# Mutating a minibinder against a putative pre-16S rRNA nuclease

The target was a putative pre-16S rRNA nuclease from unclassified Flavobacteriales, and the sequence used may be a single domain of it. The site lay mostly along one helix, where exposed hydrophobic side chains sit among charged ones, and took in a neighbouring loop and the edge of a strand.

Target sequence: MSKVIGIDYGKKRIGIAISDIDQKIAFPLITVENNKPIEILKKIIESEKVASIVVGVPINLDGSNTDATEMCFKFHLKLKKEFPKINHFVEDERLTSKLAKRFLNQSHKKKQRGNKKNVDKISASIILENFLIGLN

Starting binder, 75 residues: LSLFGFVLLQAIRAARRGRRRGNYAEAFRALERLLDENPGLSDDDKERIVTAVMAALRAGDDDEESPEAIVRRIA

Modelled complex:
Amino acid sequence: MSKVIGIDYGKKRIGIAISDIDQKIAFPLITVENNKPIEILKKIIESEKVASIVVGVPINLDGSNTDATEMCFKFHLKLKKEFPKINHFVEDERLTSKLAKRFLNQSHKKKQRGNKKNVDKISASIILENFLIGLN
Amino acid sequence: LSLFGFVLLQAIRAARRGRRRGNYAEAFRALERLLDENPGLSDDDKERIVTAVMAALRAGDDDEESPEAIVRRIA
Repeated sequence: MSKVIGIDYGKKRIGIAISDIDQKIAFPLITVENNKPIEILKKIIESEKVASIVVGVPINLDGSNTDATEMCFKFHLKLKKEFPKINHFVEDERLTSKLAKRFLNQSHKKKQRGNKKNVDKISASIILENFLIGLN
Repeated sequence: LSLFGFVLLQAIRAARRGRRRGNYAEAFRALERLLDENPGLSDDDKERIVTAVMAALRAGDDDEESPEAIVRRIA
């Protein structure tokens, strides 16, 4: 299993990114509604050679906890149980949503700037990219 | 002191140490390590510990409940 999945886990939606087989490049893959997320991930893992999953966890700089932090970490623990043969990691995502929004705002395609699905899968690819940089 | 209570106590203490150092990544790593090292905990107990640790970190500043008092209240 060679590819890495990156996840931006949200209450309503999940952004998913995937790497190349050499774990060098992160690609936005899909944004889905948060409805039976384990079943969606099983399908992706079955169709791809996946070695690792990384989940973004927003760690606040001012020390405050958020419901998002707890929710993302609990999802990470659930994935460890459901996919015990895969390696599991967390990545700090505090800046990731801001970077995804900044990337979209700099786009010349203004019609797509407000699309929340683009933000989620781009955020997942930034989470995954940051993780891949730490490997290399 | 139950396994749940012991692990919860250690998790709150470790997480607050990370917070005092300004290192929330350390707090999360310590929490994850404690859960991995205690496979006798049920999944429900692990989720209760995560919830309680997050609440303990959120409380933060003034009149903060001690880890021991939190364990007595929850465990």

The binder faced the site with its second and third helices. A script chose mutations, and each variant was compared with the reference, meaning the best design up to that point. All structures and binding effects described here were computed, not measured.

## Trial 1: Y24F/M54E

In the starting binder, Y24 on helix 2 lay against target I59, and M54 on helix 3 against target E70. The Y24F/M54E variant ranked far lower and could not be placed reliably on the target. A glutamate beside E70 may have been repelled, but the lost tyrosine hydroxyl could also have mattered.

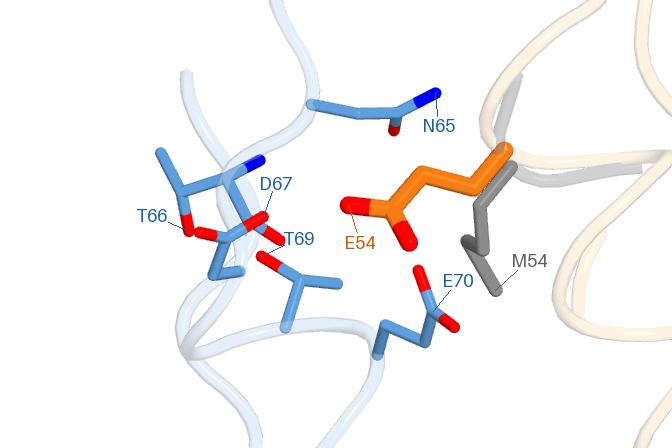
M54E laid onto the earlier pose near target T69 and E70, with the old side chain gray, the new one orange and target residues blue. Only one of the repeated predictions is pictured each time, with dashes for its possible hydrogen bonds; some don't hold up in repeat predictions, and the text doesn't count them.

## Trial 2: D36V

D36V replaced a helix 2 aspartate that formed a salt bridge with target K80. Predicted affinity was much lower, and the binding mode became uncertain. Valine cannot pair with a lysine's charge, and its branching suits helices poorly.

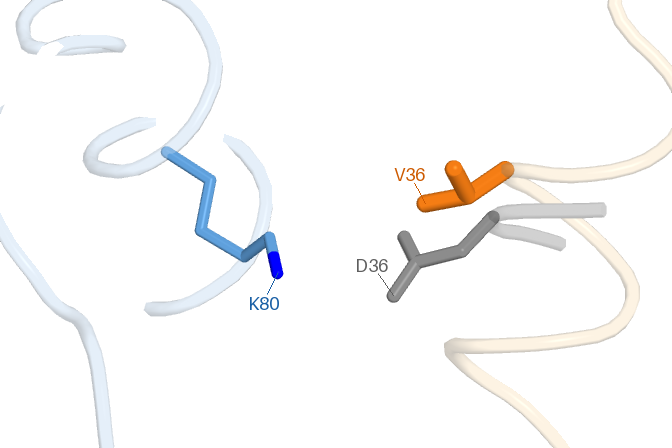
D36V beside target K80.

## Trial 3: L31T

Binder L31, on helix 2, rested against the ring of target F73. With L31T the design was inferior by the score and had no dependable pose. The shorter, more polar threonine probably covered the ring less well.

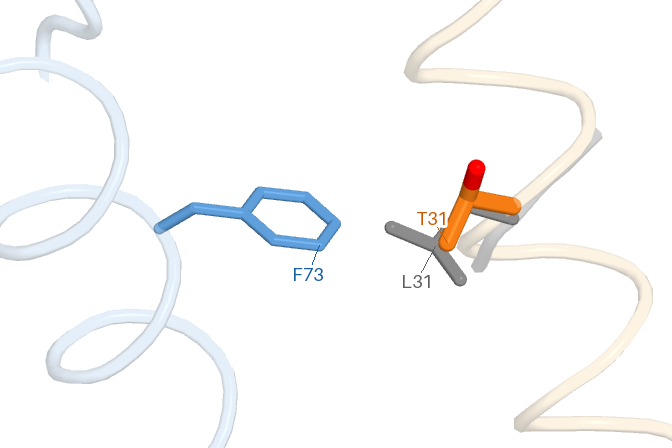
L31T beside target F73.

## Trial 4: L57K

L57K altered a helix 3 leucine that made no consistent contact with the target. It ranked lower, with its placement in doubt. The contacts do not explain this, though the leucine may have supported the binder's own fold.

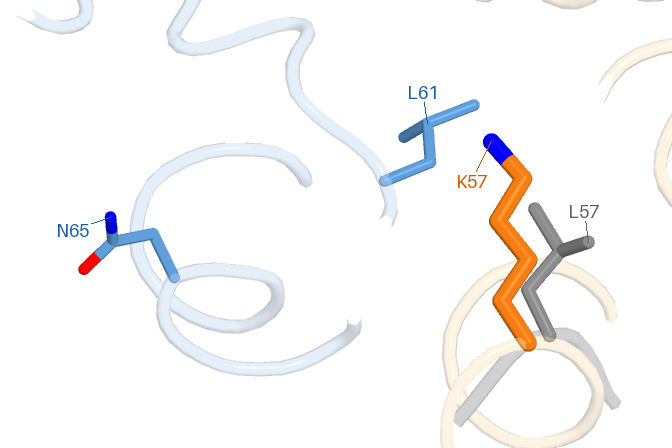
L57K with target L61 and N65.

## Trial 5: L31Y/R58K

L31Y/R58K changed the leucine against target F73 and a loop arginine that paired with target D67. The variant was far inferior by the score, and no trustworthy complex emerged. Lysine kept the positive charge, so crowding by the bulky tyrosine was a plausible cause, although it was not tested alone.

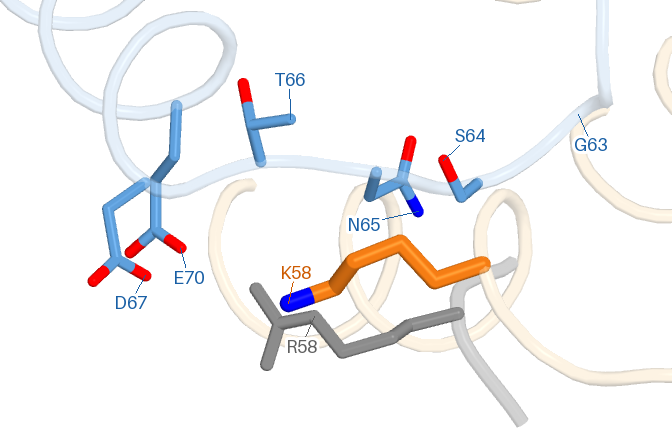
R58K laid onto the earlier pose near target T66, D67 and E70.

## Trial 6: L31K/R58E

The same binder residues, touching target F73 and D67, became L31K/R58E. Predicted affinity fell sharply, and the pose was unresolved. Either mutation could have been responsible, since one put a charge at a hydrophobic contact and the other set an acid near D67.

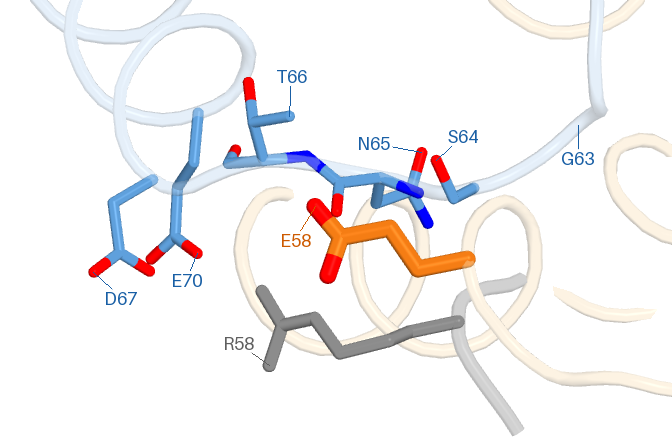
R58E laid onto the earlier pose near target T66, D67 and E70.

## Trial 7: D36L

D36L returned to the binder's partner for target K80. It ranked far below the reference and yielded no reliable complex. Leucine favors helices, so its resemblance to the valine result suggested that losing the carboxylate mattered more than helix propensity.

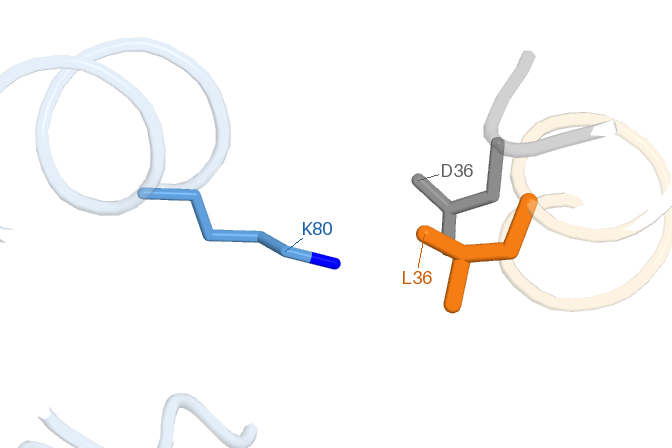
D36L beside target K80.

## Trial 8: F28I/R58K

Binder F28, on helix 2, touched target I59, T69 and F73, while R58 paired with target D67. F28I/R58K ranked higher and became the reference.

I28 kept I59 and F73 but no longer reached T69, and K58 lay against T66 instead of bridging to D67. A smaller hydrophobic residue may have let the helix settle more comfortably, though neither mutation could be credited alone. The presence of R58K here also pointed toward L31Y as the problem in trial 5.

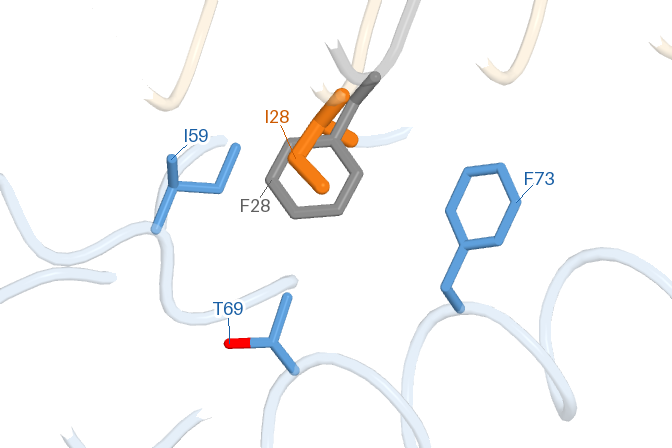
F28I among target I59, T69 and F73.

## Trial 9: G22A/D36N

G22A/D36N changed a loop glycine that only grazed target L61, together with the aspartate bridging to target K80. The design was inferior by the score, and its docking was uncertain. Asparagine has aspartate's shape without its charge, so the result fitted the earlier losses at position 36. Alanine might also have strained the loop.

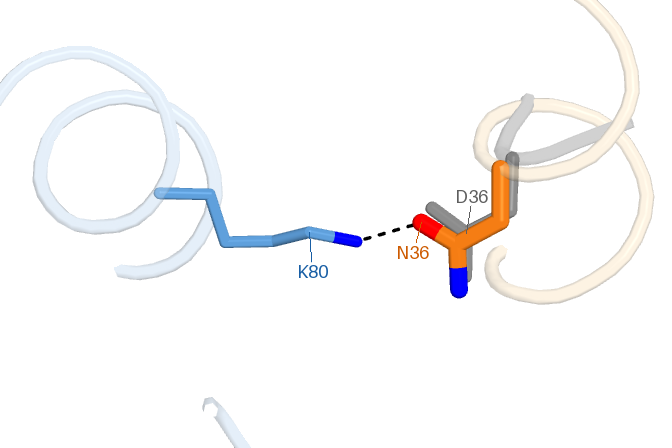
D36N beside target K80.

## Trial 10: L35V

On helix 2, binder L35 met target L77. Shortening it with L35V gave a much lower predicted affinity and no credible pose. Valine remains hydrophobic, but it probably lacked the reach to fill this space.

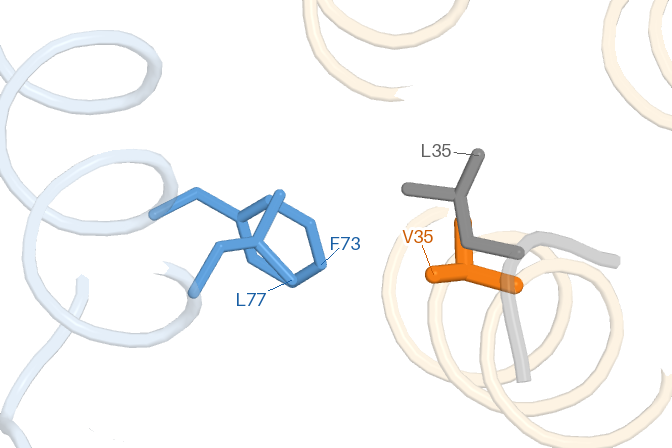
L35V near target F73 and L77.

## Trial 11: I28W

I28W put tryptophan in place of the isoleucine that touched target I59 and F73. The variant ranked far lower and could not be docked with confidence. Since both phenylalanine and isoleucine had been accommodated, the larger indole likely exceeded the available room.

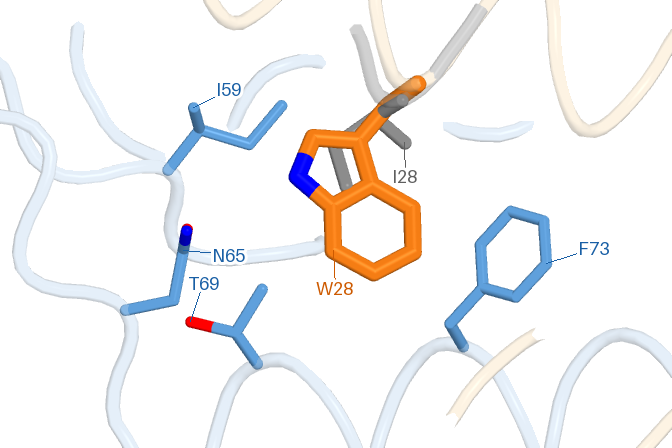
I28W among target I59, N65, T69 and F73.

## Trial 12: L31M/V50I

Binder L31 touched target F73, and V50 on helix 3 touched both F73 and K74. L31M/V50I was far inferior by the score, with no well-defined binding mode. Both mutations preserved hydrophobicity, which suggested that shape mattered around F73, although their effects could not be separated.

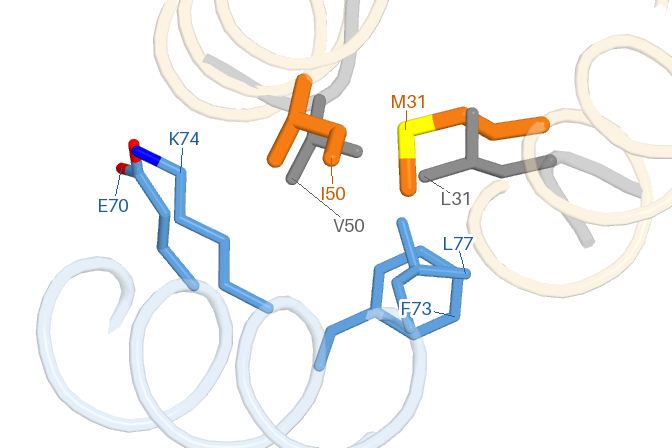
L31M/V50I near target E70, F73, K74 and L77.

## Trial 13: D43E

D43E lengthened a helix 3 aspartate that leaned against target K81 and formed a salt bridge with it. Predicted affinity was essentially unchanged, and the reference stayed. E43 still touched K81 but lost the bridge, so that pairing at the edge of the site seemed to contribute little.

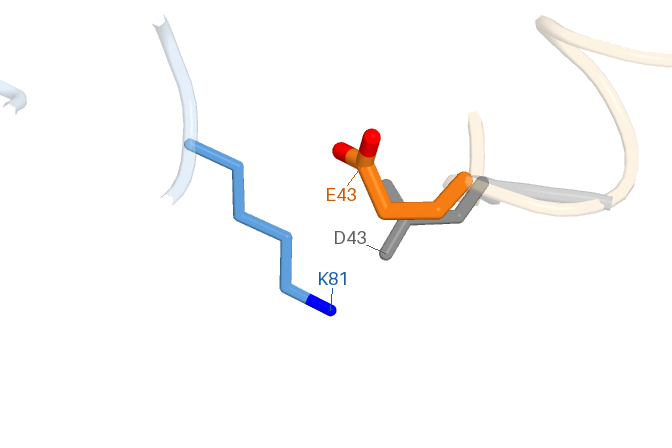
D43E beside target K81.

## Trial 14: E47D

Binder E47, on helix 3, lay against target K74. E47D was superior by the score and was carried forward. D47 touched the same lysine, so the contacts alone did not account for the gain. The shorter side chain may have held its negative charge in a more favorable position.

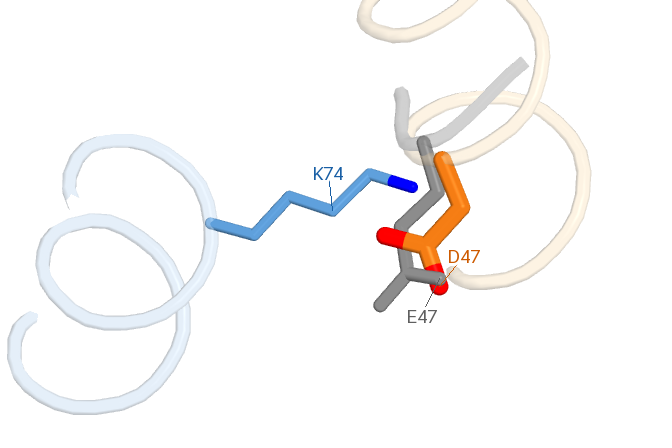
E47D beside target K74.

## Trial 15: Y24R/M54Y

In the current reference, Y24 touched target I59 and L61 and hydrogen-bonded to the L61 backbone, while M54 lay across target T69, E70 and F73. Y24R/M54Y ranked much lower and left the pose in doubt. Arginine may have suited the hydrophobic loop poorly, or a rigid tyrosine may have fitted less well than flexible methionine. As in trial 1, both positions changed together.

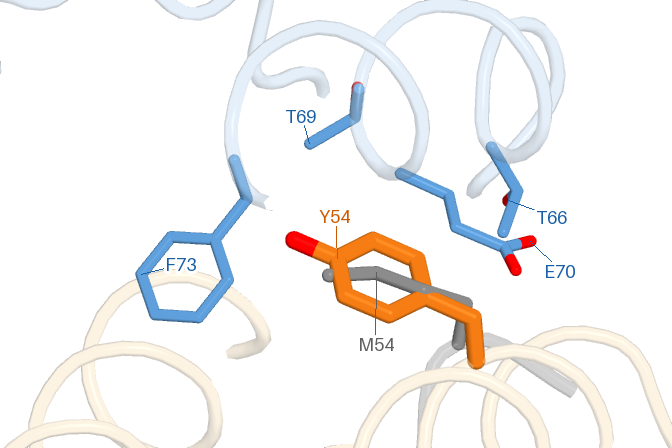
M54Y near target T66, T69, E70 and F73.

## Trial 16: D47A

D47A removed the carboxylate from the binder residue beside target K74. Predicted affinity dropped steeply, and the complex was no longer modelled reliably. Glutamate and aspartate had both supported binding in the models, so attraction to the lysine may have mattered even without a defined salt bridge.

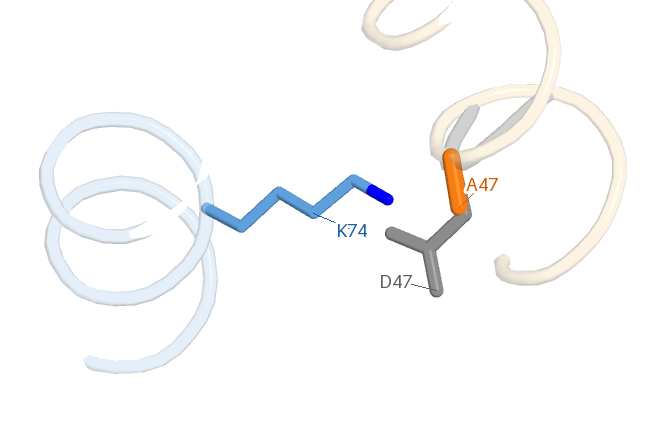
D47A laid onto the earlier pose beside target K74.

## Trial 17: E32D

Binder E32, on helix 2, touched target F73 and H76, hydrogen-bonded to H76 and formed a salt bridge with K80. With E32D the design ranked higher and became the new reference. D32 retained all these interactions, leaving the gain unexplained by contacts. A shorter side chain might have given up less freedom in making them.

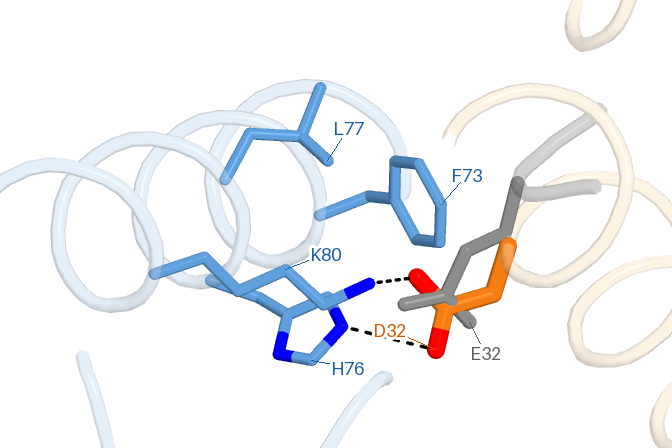
E32D among target F73, H76, L77 and K80.

## Trial 18: D45E/K46E

D45E/K46E changed neighbouring helix 3 residues, neither of which consistently touched the target. The variant ranked about level with the reference and was not kept. E45 remained out of contact, E46 gained a salt bridge with target K81, and binder L57 now touched target L61. As in trial 13, pairing with K81 seemed to matter little, perhaps because water competes well for exposed charges.

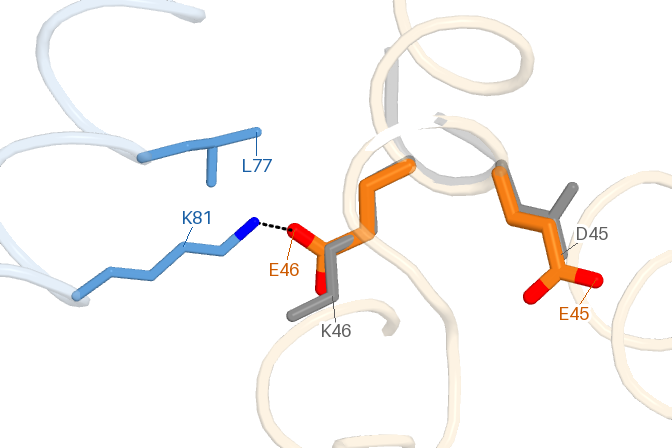
D45E/K46E with target L77 and K81.

## Trial 19: V50T

V50T swapped a methyl for a hydroxyl on the binder residue against target F73 and K74. The design was comparable by the score, so the reference stood. T50 kept both contacts, probably because threonine closely matches valine in size and branching.

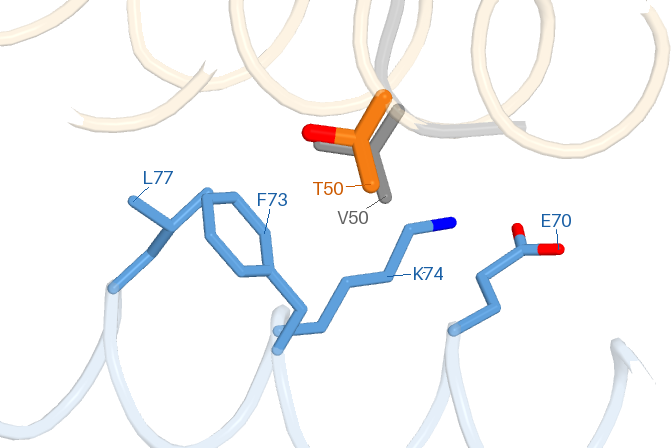
V50T near target E70, F73, K74 and L77.

## What the predictions favor at this site

The best design came from trial 17 and carried F28I/E32D/E47D/R58K. It ranked far higher than the starting binder, and its interface was predicted with confidence.

Final sequence: LSLFGFVLLQAIRAARRGRRRGNYAEAIRALDRLLDENPGLSDDDKDRIVTAVMAALKAGDDDEESPEAIVRRIA

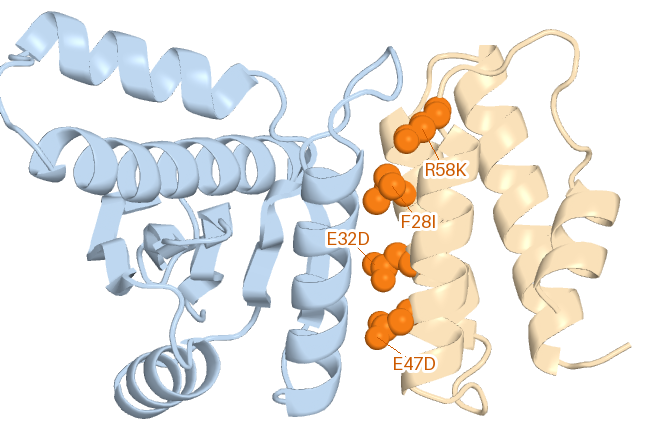
The final complex, with the target pale blue, the binder pale orange and side chains that differ from the start as orange spheres.

The predictions favored closely fitted, medium-sized hydrophobic side chains around target F73 and the nearby I59 and L77. Binder I28, L31, L35, V50 and M54 supplied them. Every variant that replaced L31 ranked lower, as did tryptophan at 28 and valine at 35, whereas position 50 tolerated the similarly shaped threonine. Binder Y24 covered target I59 and L61 and bonded to the loop backbone, but neither it nor M54 was mutated alone.

Around that core, the models favored acids facing the target's lysines: binder D32 and D36 toward K80, and D47 toward K74. Aspartate outranked glutamate at 32 and 47. Binder T51, which was never varied, hydrogen-bonded to target E70 and K74. Salt bridges to target K81 made little predicted difference, and the one to D67 was absent once the binder carried K58.

The changes to avoid, by these predictions, were neutralizing binder position 36 or 47, overfilling or underfilling the hydrophobic core, and putting lysine at 57, a position that mattered despite having little contact with the target.